A tyrosine set in a loop marked the binding site on the target, a bacterial nucleotidyltransferase. Beside it ran a second stretch of chain, where two consecutive prolines were followed by a loop rich in polar side chains. The starting design was a helical minibinder of 71 residues. All structures and binding effects described here came from computation, and none was measured.

Target sequence: MIDWATISLKEMAGFLSEELRKKGIDTVLVGGACVTIYSKNRYQSYDLDYVTYVDMRKVKKALGELGFREKDRYFQHEGCQWLVEFVSPPIAVGNESIQKFNDIITSLGTIKLLKPVDSVKDRLSSFYHWHDKQGLEQAINICLEQEIDFNELERWSIAEKQESKFKMFKELLNKRSRT

Starting binder sequence: QNIFDIYSLEQIKEFLSQFGEGERQLVVFAKQVFNEKDPEKRDQMVNAFYNLPEKYYLYMKGLIPKEELNR

Predicted complex (target, then binder):
Amino acid sequence: MIDWATISLKEMAGFLSEELRKKGIDTVLVGGACVTIYSKNRYQSYDLDYVTYVDMRKVKKALGELGFREKDRYFQHEGCQWLVEFVSPPIAVGNESIQKFNDIITSLGTIKLLKPVDSVKDRLSSFYHWHDKQGLEQAINICLEQEIDFNELERWSIAEKQESKFKMFKELLNKRSRT
Amino acid sequence: QNIFDIYSLEQIKEFLSQFGEGERQLVVFAKQVFNEKDPEKRDQMVNAFYNLPEKYYLYMKGLIPKEELNR
Repeated sequence: MIDWATISLKEMAGFLSEELRKKGIDTVLVGGACVTIYSKNRYQSYDLDYVTYVDMRKVKKALGELGFREKDRYFQHEGCQWLVEFVSPPIAVGNESIQKFNDIITSLGTIKLLKPVDSVKDRLSSFYHWHDKQGLEQAINICLEQEIDFNELERWSIAEKQESKFKMFKELLNKRSRT
Repeated sequence: QNIFDIYSLEQIKEFLSQFGEGERQLVVFAKQVFNEKDPEKRDQMVNAFYNLPEKYYLYMKGLIPKEELNR
């Protein structure tokens, strides 16, 4: 029995990933919830963003069977503070497919989500292309708690033609790491 | 039969390049469809492509059949 009033973001992510998978709906958790998990709550998201290639009509039916109701762009369970949204495919960062994912086991199920480095790329993409300074802060928050392959981040940032903003990110991260 | 059975990847990329830089994700998606070996997953991906938020724009450019607009 789920206690909807007290379920954590991470538990909810595991529950929904697992239950949708049982119904034949493969999903990947992306966006701010990945940042919340990987930054160990330095950043707090209130939304669970999933990507799936499965037909949204099947997804909506499955969510209804689990007790979720559609409200505007979100799905919500009565008494639960966490909102669920489905983001359009493809699963990518910039011009590159993401084909490998991380699994995180929770008491309520296994989360399939972006790897930490891909979550950093996802947040940096918003900073690089949309001047999203919150994305920059979120990327830094992940790097403060996770071991990140900075050579891979640099390679990808150069491929995105954003080497100067990558240097800004690295300078800010280094400053934060020393204090 | 769908557009990914009818056209080559290069033909689809050429159609998409007419849309400028905003179509980067569409090109990545097309590459993913061509690389998918599992027929059931590939069909899922094609259906997802036809239901993108850009679907009406893609229809106007001839990449999505009219009957797919009402799915």

The binder faced this site mainly with helix 2, which carried R24, Q25, V28, F29 and Q32, and helix 3, which carried Q44, M45 and A48. Each mutant was made from, and compared with, the best design up to that point, called the working design.

The double replacement R24->N/Q32->E, in helix 2, was computed to be strongly unfavorable, and no reliable binding pose emerged. Binder R24 had lain against target G94 and N95, hydrogen bonding to N95 and forming a salt bridge with E160. Binder Q32 had hydrogen bonded to target Y53, S97 and the I91 backbone. Glutamate lacks the amide's donor group, a possible cause, but the two replacements were not separated.

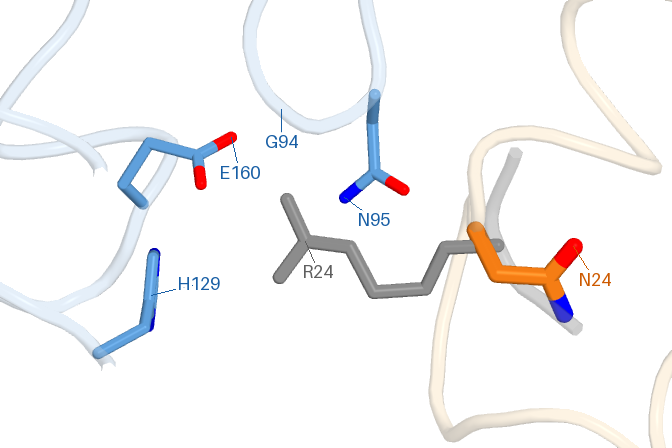
R24->N overlaid on the earlier pose, with the old side chain gray, the new one orange and target G94, N95, H129 and E160 blue. These views use one predicted model apiece and draw its polar contacts as dashes; the description keeps to bonds found in a majority of the models.

For Q25->R, the computed effect was neutral, and the replacement was not kept. The binder's glutamine had hydrogen bonded to the target's G94 backbone. Arginine instead reached the P89 backbone and rested on P90, while binder Q32 lost its bond to target S97. Gains and losses may have cancelled.

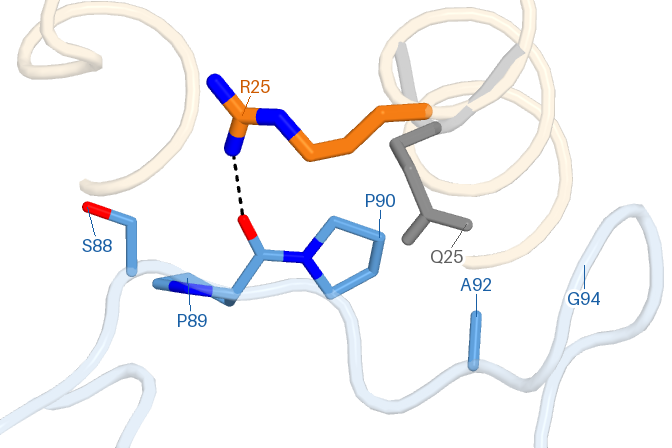
Q25->R near target S88, P89, P90 and G94.

F29->L/A48->L was computed to be highly unfavorable and left the binder without a dependable pose. Binder F29 had packed against target Y53, P89 and P90, and A48 against Y53. Shrinking one side chain while enlarging the other may have spoiled the fit around the tyrosine.

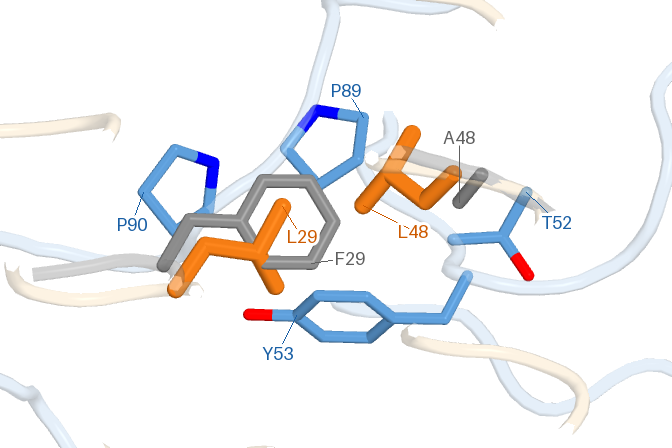
F29->L/A48->L overlaid on the earlier pose, near target Y53, P89 and P90.

R24->G was computed to be favorable and entered the working design. Glycine gave up the salt bridge to target E160 and the hydrogen bond to N95, which it now only grazed, and binder Q32 stopped packing on target S97. These losses did not explain the gain, but they showed that the arginine was dispensable.

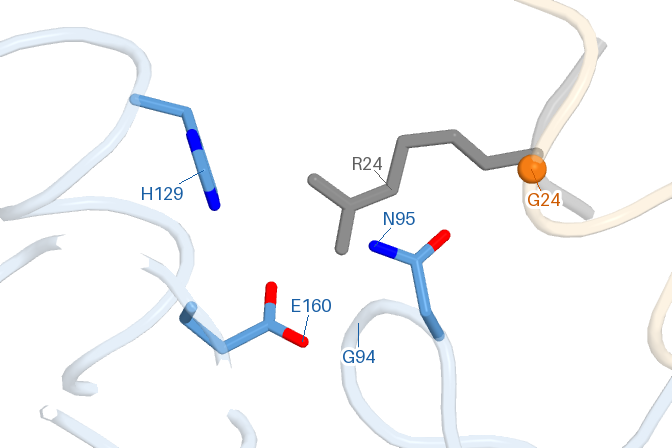
R24->G near target G94, N95 and E160.

Calculations on the new working design found Q25->R/Q44->E favorable, and both replacements were retained. Binder R25 again traded a bond to the target's G94 backbone for one to the P89 backbone, a suitable partner because arginine donates hydrogen bonds readily to carbonyl oxygens. In helix 3, E44 packed on target V54, which glutamine had only brushed. Since Q25->R had been neutral before, the gain may have depended on E44 or on the glycine now at position 24.

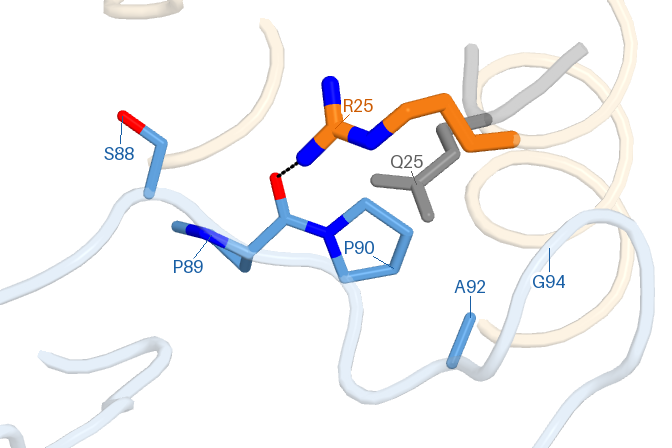
Q25->R near target P89, P90 and G94.

A large unfavorable effect was computed for Q32->H, which yielded no trustworthy pose. The binder's glutamine had linked target Y53, S97 and the I91 backbone. Histidine can also donate and accept hydrogen bonds, but its rigid ring probably could not reach the same partners.

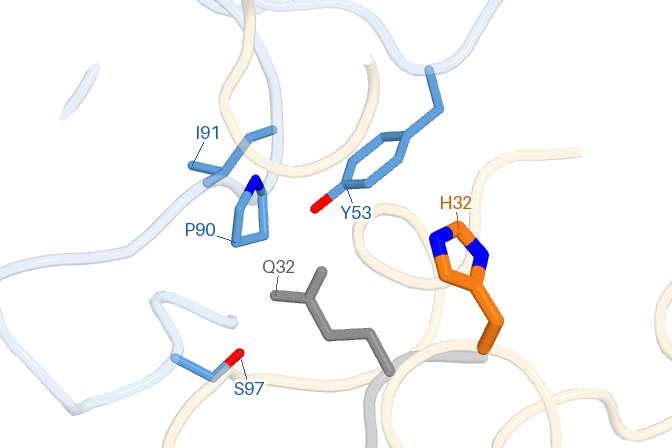
Q32->H overlaid on the earlier pose, near target Y53, I91 and S97.

N70->S, in helix 4, made no appreciable computed difference and was set aside. Neither side chain held a lasting contact with the target.

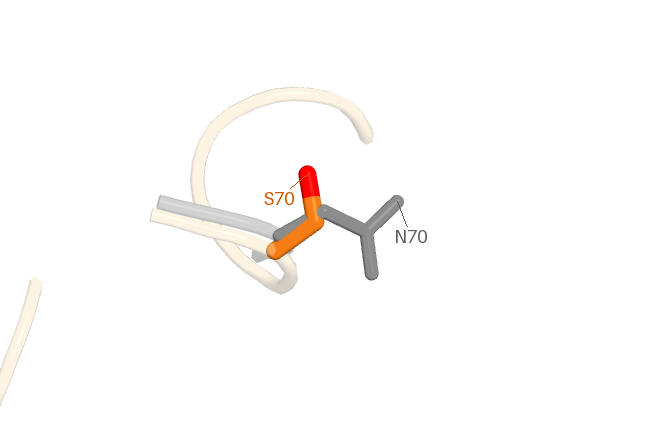
N70->S, with no target residue near enough to be drawn.

The pair N35->E/Y57->E was computed to be favorable and was carried forward. In helix 2, binder N35 had made no stable contact, whereas the longer glutamate hydrogen bonded to target Q99, whose amide is a natural donor to a carboxylate. Binder position 57, in helix 3, stayed clear of the target before and after. The new bond was a plausible source of the gain, although neither replacement was tested alone.

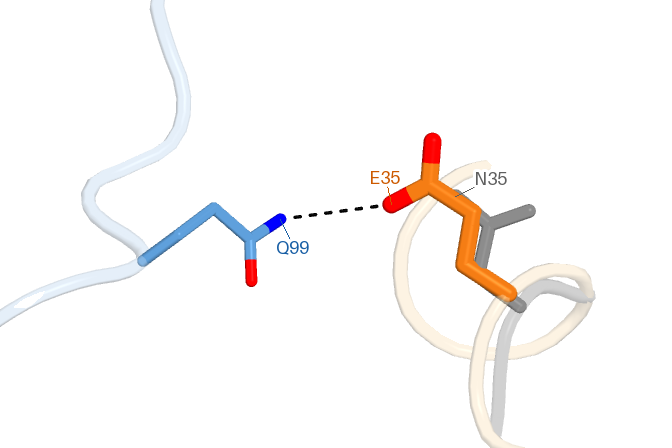
N35->E beside target Q99.

P53->L, in the binder's helix 3, had a favorable computed effect and was adopted. The proline had rested on target S88, yet leucine made no persistent contact. Elsewhere, binder N70 gained a backbone-to-backbone hydrogen bond with S88, and R71 packed against target R73 despite their like charges. Binder V28 and A48 lost their packing on target P90 and Y53, respectively. The benefit therefore appeared indirect, perhaps because removing the proline let the binder's C-terminal end settle differently.

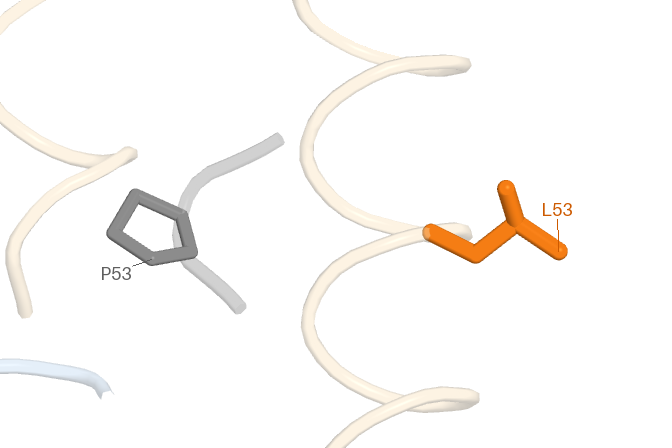
P53->L with the old binder overlaid on the new pose and no target residue near enough to be drawn.

K55->Q/L69->E, in helices 3 and 4, was computed to be unfavorable. Binder K55 had hydrogen bonded to target S88, which the shorter glutamine scarcely reached, and position 69 lost its slight contact with the same serine. Binder E67 gained a bond to S88, but the backbone bonds from N70 and R71 disappeared, as did the packing of R71 on target R73. Either replacement could have loosened this edge of the interface.

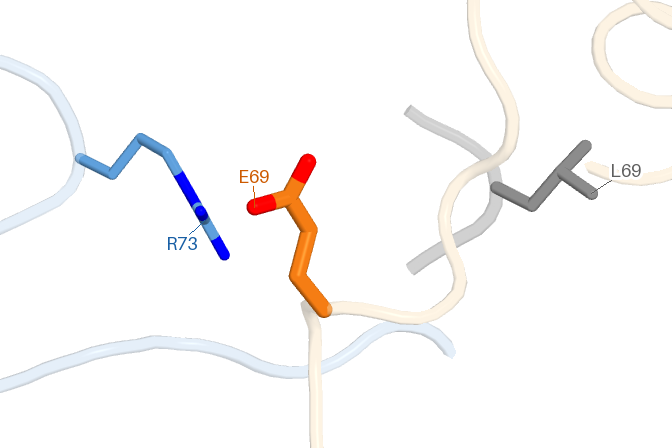
L69->E near target R73, with the old binder overlaid on the new pose.

The computed result for F29->L/E44->Q was strongly unfavorable. Leucine at binder position 29 still touched target Y53 and P90 but lost P89, while Q44 packed more closely on Y53 and V54. Binder V28 regained target P90, but R25 lost a bond to the S88 backbone, and Q32 lost its bonds to I91 and S97. A flat aromatic ring suits tyrosine and proline surfaces, and its removal may have displaced the neighboring polar groups.

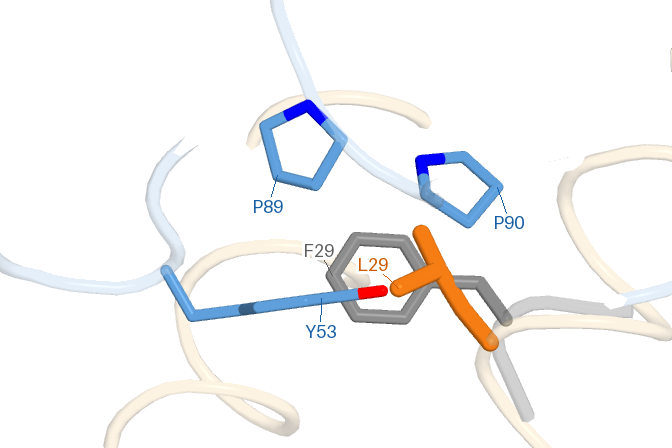
F29->L near target Y53, P89 and P90.

M45->S, in helix 3, was also computed to be very unfavorable, with no credible pose. The binder's methionine had packed against target Y53. A short, polar serine presumably could not cover the ring as the long, flexible, nonpolar side chain had.

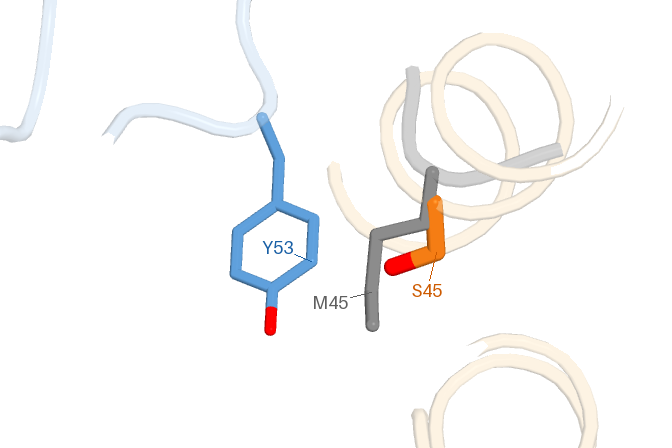
M45->S overlaid on the earlier pose, beside target Y53.

For Q32->Y, the computed change was large and unfavorable. The binder's new tyrosine packed on target P90, I91, S97 and I98 and hydrogen bonded to the backbones of I91 and I98, but the bonds to Y53 and S97 were gone. Broader contact apparently could not substitute for the glutamine's particular bonding pattern, consistent with the histidine mutant.

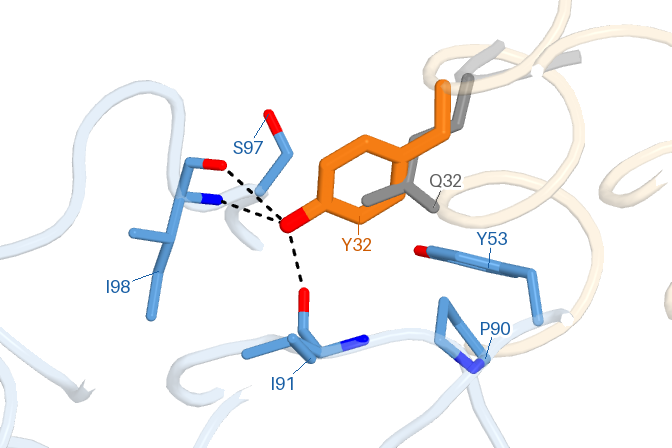
Q32->Y near target Y53, I91, S97 and I98.

E44->Q alone was computed to be neutral, so glutamate stayed. Both side chains only skimmed target Y53 and V54. This result pointed to F29->L as the damaging half of F29->L/E44->Q, and suggested that the charge at binder position 44 mattered little.

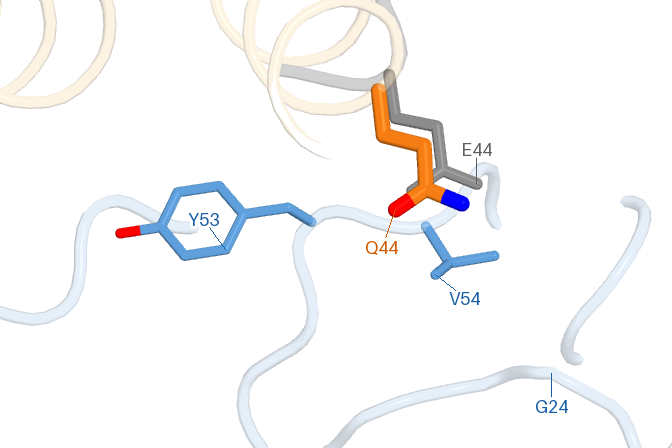
E44->Q near target Y53 and V54.

F29->A/K55->F was computed to be severely unfavorable. Alanine retained only target P90, and phenylalanine at binder position 55 could not reproduce the lysine's hydrogen bond to target S88. Binder V28 picked up target P90, A92 and E96, but R25 came off P90, and Q32 again lost I91 and S97. The resemblance to the leucine mutant implicated the missing F29 ring, although K55->F may have contributed.

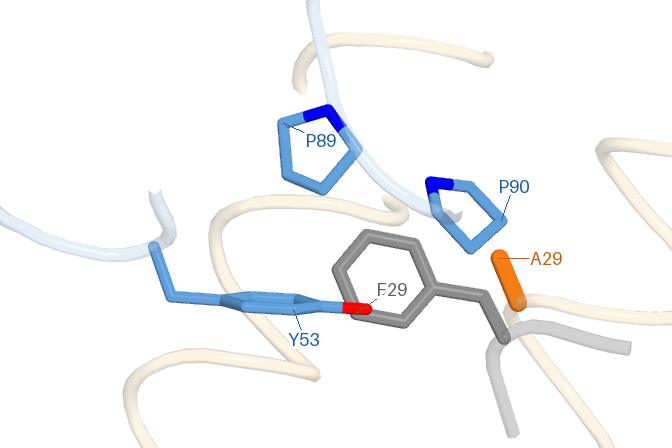
F29->A near target Y53, P89 and P90.

Computation showed R25->H to be unfavorable. Histidine preserved the packing on target P90 but lost the arginine's hydrogen bonds to the S88 and P89 backbone, probably for lack of reach. New bonds from the backbone of binder L69 and N70 to target S88 did not compensate.

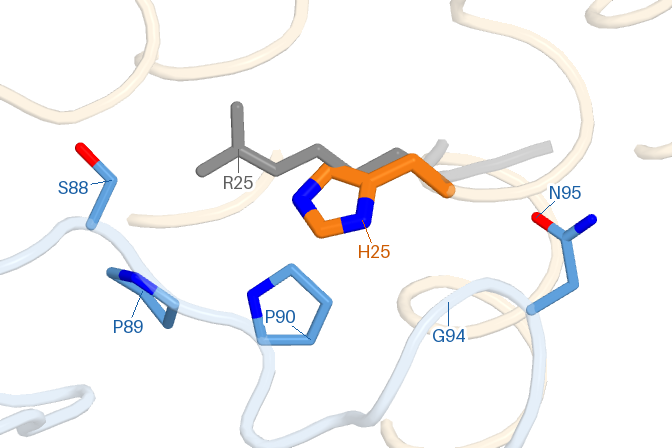
R25->H near target S88, P89 and P90.

N70->S, revisited now that this binder position touched the target, again had a neutral computed effect and was not retained. Its bond to target S88 joined backbone to backbone, so serine preserved it. Binder E44 gained packing on target V54 without evident benefit.

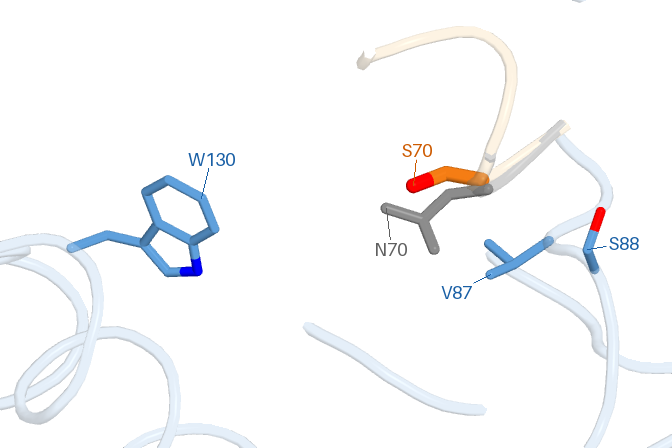
N70->S near target V87, S88 and W130.

The best design overall thus carried R24->G/Q25->R/N35->E/Q44->E/P53->L/Y57->E. It was computed to be far more favorable than the starting design, and its interface was predicted with confidence.

Final binder sequence: QNIFDIYSLEQIKEFLSQFGEGEGRLVVFAKQVFEEKDPEKRDEMVNAFYNLLEKYELYMKGLIPKEELNR

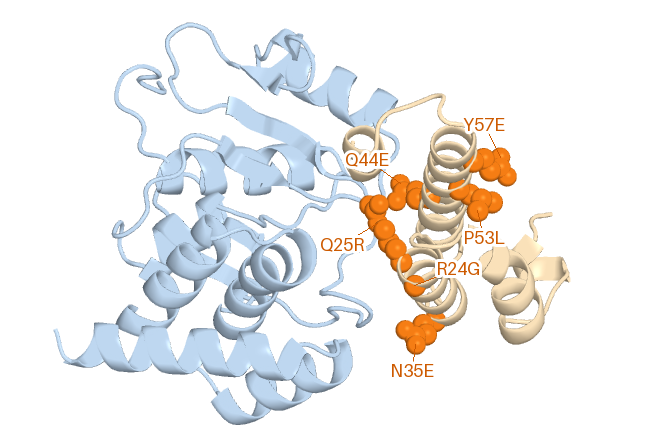
The final complex, with the target pale blue, the binder pale orange and side chains that differ from the start as orange spheres.

Taken together, the predictions favored a binder built around target Y53 and the P89 and P90 pair. Three binder positions carried this core: an aromatic ring at 29 spanning the tyrosine and both prolines, a long nonpolar side chain at 45 against the tyrosine, and glutamine at 32 bonding to target Y53, S97 and the I91 backbone. At the rim, they favored a long donor such as arginine at binder position 25 for the target's S88 and P89 backbone. With less certainty, they supported glutamate at 35 for target Q99 and lysine at 55 for target S88. Glycine was preferred to arginine at binder position 24, and leucine to proline at 53, while 44 and 70 tolerated conservative replacement. The changes to avoid, by these predictions, were smaller side chains at 29 or 45, rings at 32 and histidine at 25.